Editing an antibody Fv against an Enterobacterales acetyltransferase

The target was an acetyltransferase from Enterobacterales, with this sequence: MSKSEKQKMIEGENYYSSDPELVADRLRAIDLCFHFNHTLPSQQQMRKELLEALLPNVDKLAEITGPFFCDYGYNIKIGQRFYANTDLTILDIAPVTIGDDVMFAPHVQLYTAAHPTHPEQRISGIEFGKPITIGNKVWIGGGVIVCPGVTIGDGSVIGAGSVVTKDIPPRVVAAGNPCRVLRSVDED

The starting design, numbered sequentially along each chain, was: VH: QVQLLQGGAGLLKPSETLSLTCAVYGGLFIIYDWSWIRQPPGKGLEWIGEIRQNKFTYYNPSLESRISISVDTSKNQVFLRVRFVTAADTAVYFCSGGRYPRIDSDARDIWGQGTMVTVSS VL: DIVMTQSPLSLPVTPGEPASISCRSSQSLLDSDGDILLVWYLQKPGQAPHLLIYLGSNRASGVPGRFSGSGSGTDFTLKISRVEVEDVGVYYCMQILDNHPTFGQGTKLEIK

Modelled complex:
Amino acid sequence: MSKSEKQKMIEGENYYSSDPELVADRLRAIDLCFHFNHTLPSQQQMRKELLEALLPNVDKLAEITGPFFCDYGYNIKIGQRFYANTDLTILDIAPVTIGDDVMFAPHVQLYTAAHPTHPEQRISGIEFGKPITIGNKVWIGGGVIVCPGVTIGDGSVIGAGSVVTKDIPPRVVAAGNPCRVLRSVDED
Amino acid sequence: QVQLLQGGAGLLKPSETLSLTCAVYGGLFIIYDWSWIRQPPGKGLEWIGEIRQNKFTYYNPSLESRISISVDTSKNQVFLRVRFVTAADTAVYFCSGGRYPRIDSDARDIWGQGTMVTVSS
Amino acid sequence: DIVMTQSPLSLPVTPGEPASISCRSSQSLLDSDGDILLVWYLQKPGQAPHLLIYLGSNRASGVPGRFSGSGSGTDFTLKISRVEVEDVGVYYCMQILDNHPTFGQGTKLEIK
Repeated sequence: MSKSEKQKMIEGENYYSSDPELVADRLRAIDLCFHFNHTLPSQQQMRKELLEALLPNVDKLAEITGPFFCDYGYNIKIGQRFYANTDLTILDIAPVTIGDDVMFAPHVQLYTAAHPTHPEQRISGIEFGKPITIGNKVWIGGGVIVCPGVTIGDGSVIGAGSVVTKDIPPRVVAAGNPCRVLRSVDED
Repeated sequence: QVQLLQGGAGLLKPSETLSLTCAVYGGLFIIYDWSWIRQPPGKGLEWIGEIRQNKFTYYNPSLESRISISVDTSKNQVFLRVRFVTAADTAVYFCSGGRYPRIDSDARDIWGQGTMVTVSS
Repeated sequence: DIVMTQSPLSLPVTPGEPASISCRSSQSLLDSDGDILLVWYLQKPGQAPHLLIYLGSNRASGVPGRFSGSGSGTDFTLKISRVEVEDVGVYYCMQILDNHPTFGQGTKLEIK
């Protein structure tokens, strides 16, 4: 039996996002995001049910202010006591793993999706993903973009507006575009 | 509380199309996968198929060529069609709803009360 | 298809006594996350089935504590520590591991 395109996507292989099952999964995620993003804050039970359906591998007590957007939802894992402010976007064609006690400021963007930079290869329709890992007790500032394949180590702080293109060691303050280590959190 | 109300034709002649409706009340229709299960008189349960939240359908291979399952999300309704019925299709038909993902479902497993469908000989 | 085999198919019990129902699958029901994708249903006379046990061992909401589920990869057991008259009905195991869920044959529990 050949692998499905969904199986290829999840395993990090080259795949076609035009596959009918994958198109349907993205439409499901878009529909659930739309409903979540149009709830009132007072509709706490409805918001909880929508997030549980959209994000099956995320701790039930995670706080996501919304609006929220993702490609699939089921490739996102988040630990305990997570908080995200407004406008979180996660392109989860590859796994996104977030630990415990993580805080996101507004407009954080996590991108696992990539295409070949060569234009003829890119227009062939081939996609691939590189997973993102965010450790425990990480604080990500507003407007931060995390690029495919990045690991952010435990306890680190990413300054607002940064573009994180490479791994960040644990227990540092890093910022900039491209994001660079500025100092250890232990110096503060 | 989510409730399922079933409707549709109960008595059919051979070769007709069975059409059943399951109306959903009291919950969020879009967070459920919807299933049909049947039970011939005096026999066990047989899974017929389901339509998932992403609108993909999965069918019992023995019935796949004759069945379709669909939804109308604007009316919160689930449908079953079985073409070319025979006496072997005589059964009680249940609709059922289950939440995804299955690992955290405390089994908000919701069942209609069933519709007896009789196909004359 | 994953074949589910129940034993016994008929189970007469005196009220107050324990009961045990076995279910065997033709392949492991353990998923990649380590969860057992097996459920137990009770169908009381004239009613739709209702869920008793999910993920092999978790009681559904409102199910009395006298019901317990256990088992491993291919062998599963539903136990009732002390049968009551209202427990009469047909018990089904069902696998939900793949895209074609399948039921066991059913075990009819009756009061002697």

All structures and outcomes described here are a model's predictions, plausible but untested by experiment.

The first trial combined VH Asp33Tyr, Pro101Ala and Ser105Gly, and it ranked worse than the starting design. VH Pro101, in CDR-H3, had rested against target Pro56, whereas the smaller alanine only grazed it. VH positions 33 and 105 made no lasting contact with the target before or after. The weaker packing may have mattered, but so may a change in loop shape, and the three edits could not be separated.

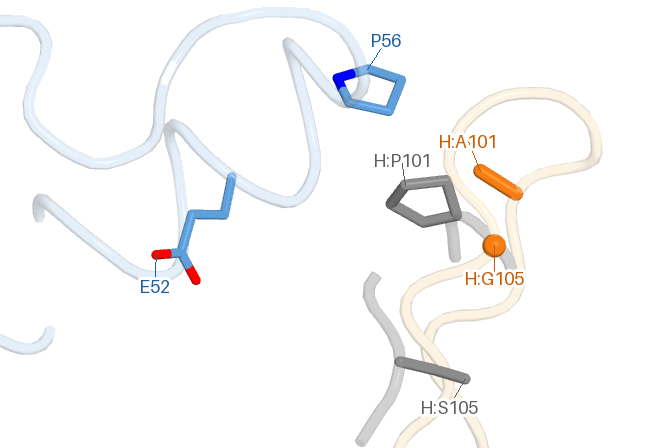
VH Pro101Ala and Ser105Gly are shown near target Glu52 and Pro56, with old side chains in gray, new ones in orange and target residues in blue. Here and below, any dashes link polar atoms that lie close in one sampled model; the description keeps to bonds found in a majority of the models.

Trial 2, VH Arg99Lys, left the ranking about the same, so the start remained the running best. The arginine, also in CDR-H3, had formed a salt bridge with target Glu52, and the lysine formed one with Glu49 instead. These glutamates lie roughly a helical turn apart, and either long, positive side chain could apparently find a partner there.

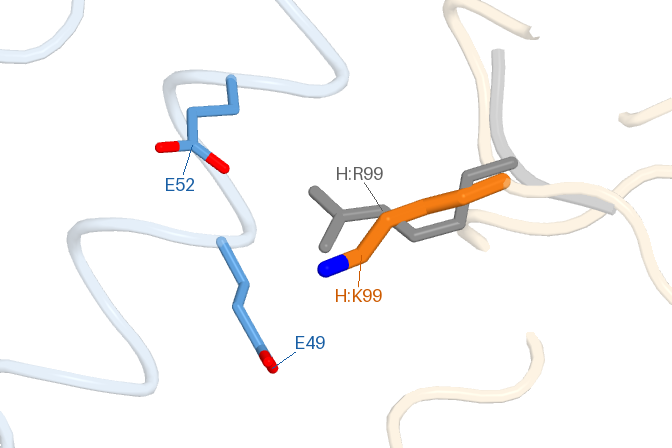
VH Arg99Lys is shown with target Glu49 and Glu52.

In trial 3, VH Ile30Leu, Asn54His and Phe56Ser together ranked far worse. The model could not place this variant reliably, leaving only the old contacts to reason from. VH Ile30, in CDR-H1, had packed against target Leu32 and His35. In CDR-H2, Asn54 had lain against target Ala24 and Arg28 and hydrogen-bonded to Asp25, while Phe56 had covered Pro20, Glu21 and Ala24. Serine cannot supply a ring's broad surface, and histidine is bulkier than asparagine, so the edits plausibly disturbed several neighboring footholds at once.

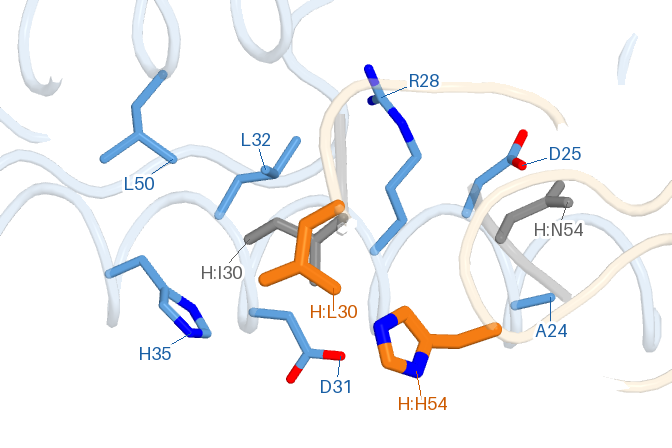
VH Asn54His and Ile30Leu are shown with target Ala24, Asp25, Arg28, Asp31, Leu32, His35 and Leu50, the variant overlaid on the earlier design's pose.

Trial 4 made VH Asn54Ser, Phe56Leu and Arg99Met, and the design ranked worse. The binder shifted on the target. VH Ser54 lay against target Leu27 without the hydrogen bond to Asp25, and VH Leu56 met Ala24 and Leu27 but no longer Pro20 or Glu21. Uncharged VH Met99 could not keep the salt bridge and merely brushed target Ala53.

Unedited residues felt the shift too. VH Leu28 gained contact with target Glu49, and VH Ile30 lost Leu32. VH Gln53 picked up Leu32 and traded its original hydrogen bond with target Arg28 for one to that residue's backbone. The new contacts seemingly did not make up for those lost.

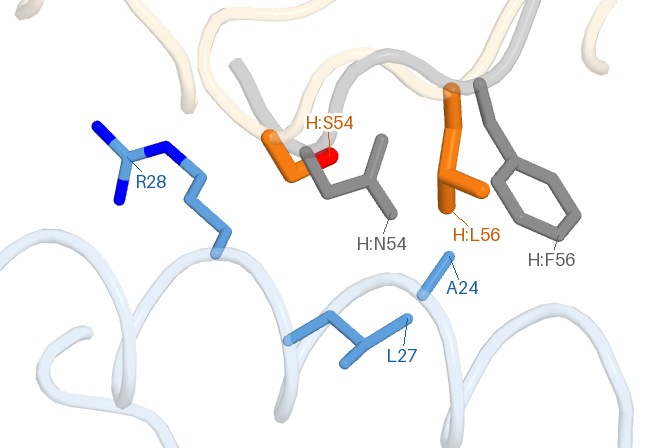
VH Asn54Ser and Phe56Leu are shown with target Ala24, Leu27 and Arg28, the old binder overlaid on the new pose.

With VH Pro101Thr, trial 5 ranked about level with the running best and was not carried forward. Like the earlier alanine, threonine kept only a faint contact with target Pro56. This suggested that the proline's packing was dispensable, and that its loss alone might not explain the first trial.

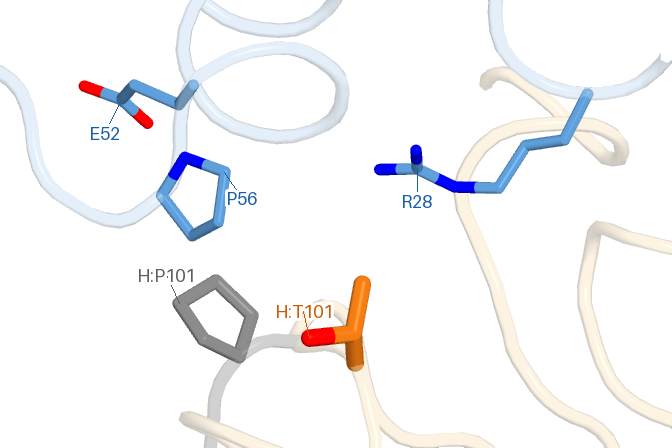
VH Pro101Thr is shown with target Arg28, Glu52 and Pro56.

Trial 6 tested VH Gln53Asp, which ranked far worse. The glutamine, in CDR-H2, had lain against target Arg28 and hydrogen-bonded to it. An acid beside an arginine might look attractive, but the variant had no dependable pose. Aspartate is shorter than glutamine and holds its charge close to the backbone, where it may have fitted badly or been unable to reach a partner.

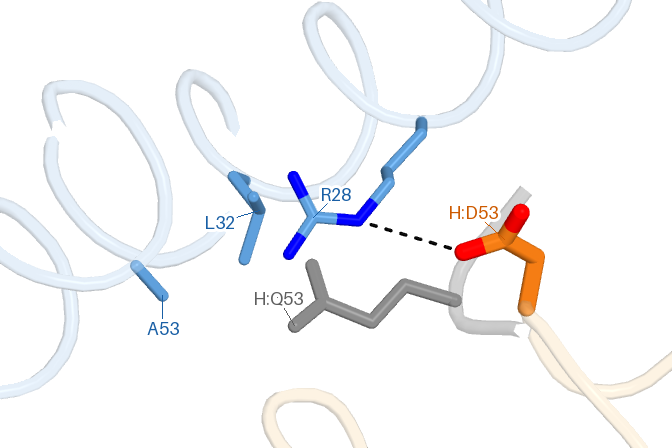
VH Gln53Asp is shown with target Arg28, Leu32 and Ala53.

The design ranked worse in trial 7, after VH Tyr100Phe. This CDR-H3 tyrosine had made only glancing contact with target Arg28, Glu52, Ala53 and Pro56, while phenylalanine settled against Arg28. Closer packing was therefore no guarantee of a better design. Since the edit removed only a hydroxyl, a wholly nonpolar ring may have suited these partly charged surroundings poorly.

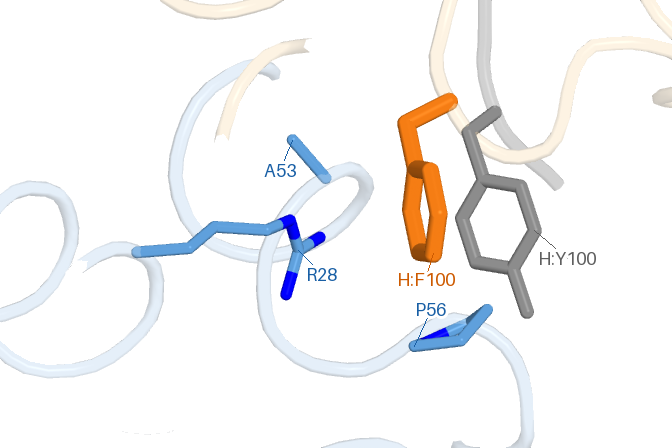
VH Tyr100Phe is shown with target Arg28, Ala53 and Pro56.

Trial 8 brought together VH Ile31Ala, Asn54Leu and Arg108Tyr, and ranked far worse. No trustworthy pose emerged. VH Ile31, in CDR-H1, had packed against target Ala53, and alanine offered much less hydrophobic surface. Leucine at VH 54 was about the size of asparagine but had no side-chain group to hydrogen-bond with target Asp25. VH Arg108 had made no persistent target contact, though it might have helped shape CDR-H3. Any of the three could have contributed.

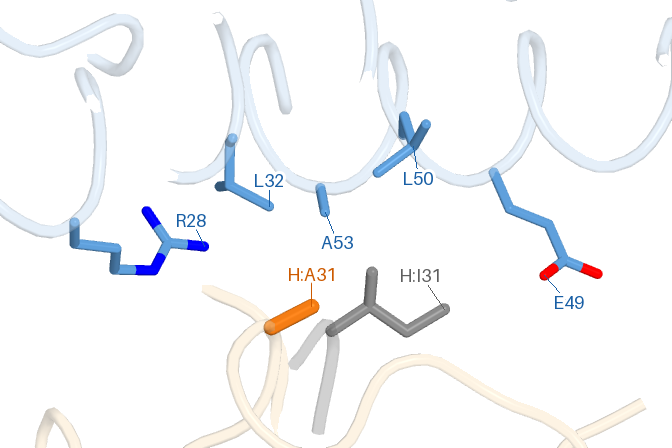
VH Ile31Ala is shown with target Arg28, Leu32, Glu49, Leu50 and Ala53.

VH Asp104Gln, in trial 9, ranked worse. The CDR-H3 aspartate had hardly reached target Lys60, whereas glutamine packed against Pro56 and hydrogen-bonded to its backbone and to Asn57. These added contacts did not explain the result. One possibility is that the negative charge had been useful near Lys60, since electrostatic attraction does not require close contact.

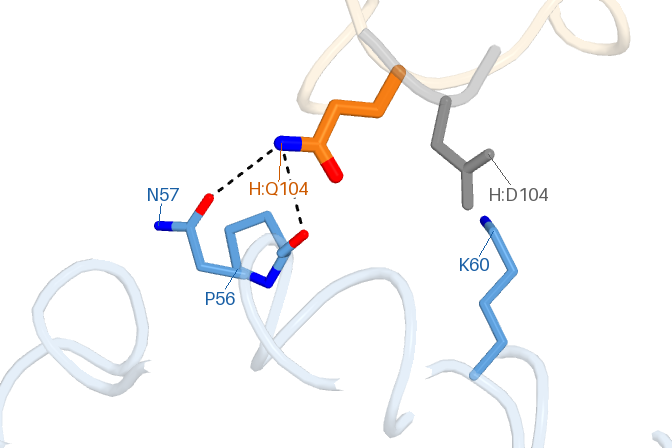
VH Asp104Gln is shown with target Pro56, Asn57 and Lys60.

Trial 10 introduced VH Tyr100Gln, which ranked better and became the running best. The tyrosine's light contacts disappeared, and glutamine made no stable ones in their place, so the contacts alone did not account for the gain. Taken with the phenylalanine result, it suggested that this position preferred a flexible, polar side chain to an aromatic ring.

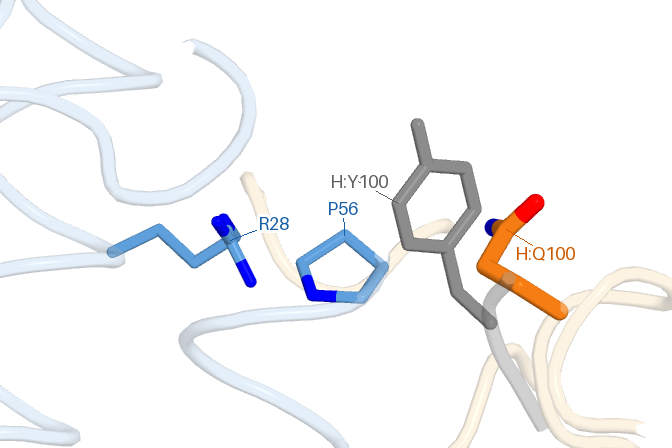
VH Tyr100Gln is shown with target Arg28 and Pro56.

Trial 11 added VH Gln53Gly, VH Pro101Gly and VL Ile36Thr to that design; it ranked better, and all three edits passed into the running best. VH Gly53 gave up the hydrogen bond to target Arg28 and only skimmed that residue. VH Pro101 had by then lost steady contact with the target, and its glycine replacement lightly touched Glu52, Ala53 and Pro56. VL position 36, in CDR-L1, had no regular target contact either way.

The gains appeared elsewhere: VH Ile30 and Ile31 now packed against target Leu50, and VH Arg99 against Glu49. In this design VH Gln100 also hydrogen-bonded to target Arg28 and lay against Ala53. The glycines may have given the loops room and flexibility to settle closer, although no single edit could be credited.

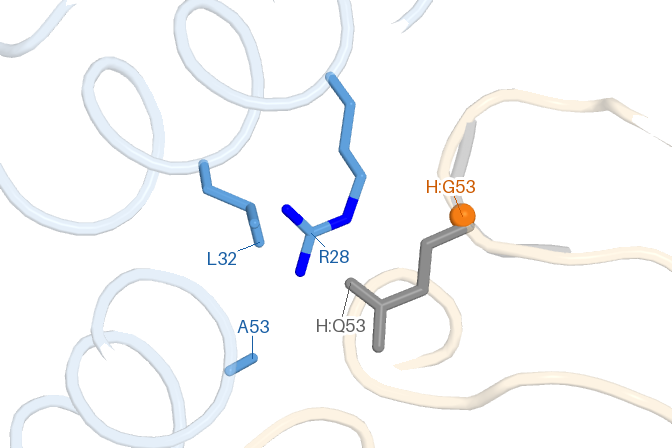
VH Gln53Gly is shown with target Arg28, Leu32 and Ala53.

In trial 12, VH Leu28Phe, Gly53Tyr and Arg99Trp ranked far worse than the running best. The model found no convincing placement. VH Leu28, in CDR-H1, had nestled against target Met46 and Leu50, VH Gly53 had taken up little room beside Arg28, and VH Arg99 had met Glu49 and formed the salt bridge with Glu52. The three aromatic rings may have crowded the interface, and tryptophan also removed the positive charge facing the glutamates.

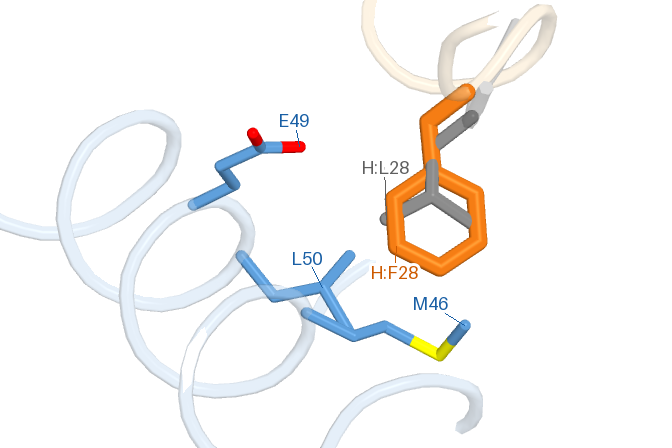
VH Leu28Phe is shown with target Met46, Glu49 and Leu50.

Trial 13, with VH Leu28Tyr, Ile31Val and Gly53Asp, ranked far worse. Its pose was too uncertain to interpret. Tyrosine put a larger, partly polar group where leucine had met target Met46 and Leu50, and valine shortened a side chain that had packed against Glu49, Leu50 and Ala53. Aspartate at VH 53 had already been very damaging alone in the starting design, so this result said little about the two CDR-H1 edits.

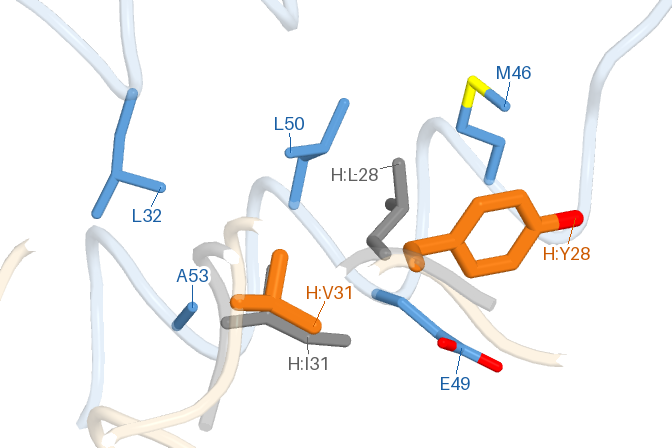
VH Ile31Val and Leu28Tyr are shown with target Leu32, Met46, Glu49, Leu50 and Ala53.

Trial 14 made the single edit VH Gly53Asn, and the design ranked far worse. Glycine had only brushed target Arg28, yet with asparagine the model lost any reliable pose. Asparagine is neutral and shaped like aspartate, so charge alone was unlikely to explain the trouble at this position. Both may place a branched polar group awkwardly near the backbone, a problem that the longer glutamine and the bare glycine would avoid.

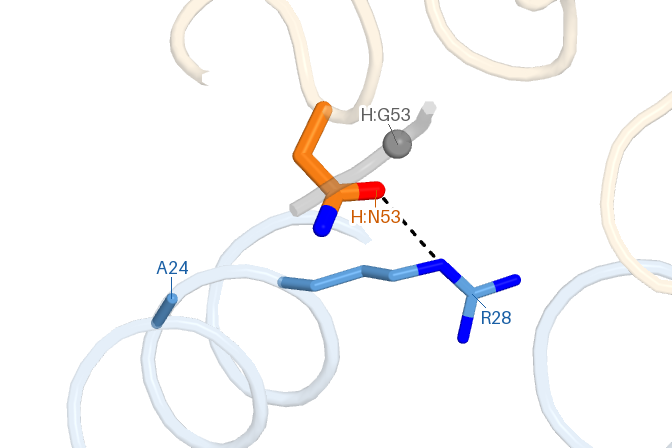
VH Gly53Asn is shown with target Ala24 and Arg28.

The overall best was the design from trial 11, carrying VH Gln53Gly, Tyr100Gln and Pro101Gly with VL Ile36Thr. It ranked far better than the start, and its interface was predicted with confidence. Its sequence was: VH: QVQLLQGGAGLLKPSETLSLTCAVYGGLFIIYDWSWIRQPPGKGLEWIGEIRGNKFTYYNPSLESRISISVDTSKNQVFLRVRFVTAADTAVYFCSGGRQGRIDSDARDIWGQGTMVTVSS VL: DIVMTQSPLSLPVTPGEPASISCRSSQSLLDSDGDTLLVWYLQKPGQAPHLLIYLGSNRASGVPGRFSGSGSGTDFTLKISRVEVEDVGVYYCMQILDNHPTFGQGTKLEIK

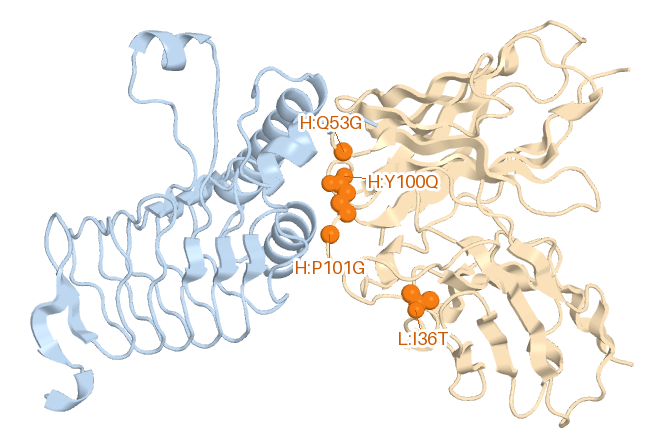
The final complex is shown with the target in pale blue, the binder in pale orange and side chains that differ from the start as orange spheres.

The predictions favored a binder that gripped the target's helices through VH. In CDR-H1, aliphatic Leu28, Ile30 and Ile31 covered the patch around target Leu32, His35, Met46, Leu50 and Ala53. In CDR-H2, VH Asn54 supplied a hydrogen bond to target Asp25, and the ring of VH Phe56 covered Pro20, Glu21 and Ala24. These five positions were edited only in combinations, so their individual needs remained inferences. In CDR-H3, the predictions favored a long positive side chain at VH 99 facing target Glu49 and Glu52, glutamine at VH 100 near Arg28, and the original aspartate at VH 104. Glycines at VH 53 and 101 did well together, alongside VL Thr36.

The clearest things to avoid, by these predictions, were aspartate or asparagine at VH 53, phenylalanine at VH 100 and glutamine at VH 104. Replacing several contacting residues at once was also risky, particularly with bulky rings or at the expense of the hydrogen bond to target Asp25 or the salt bridge to the glutamates.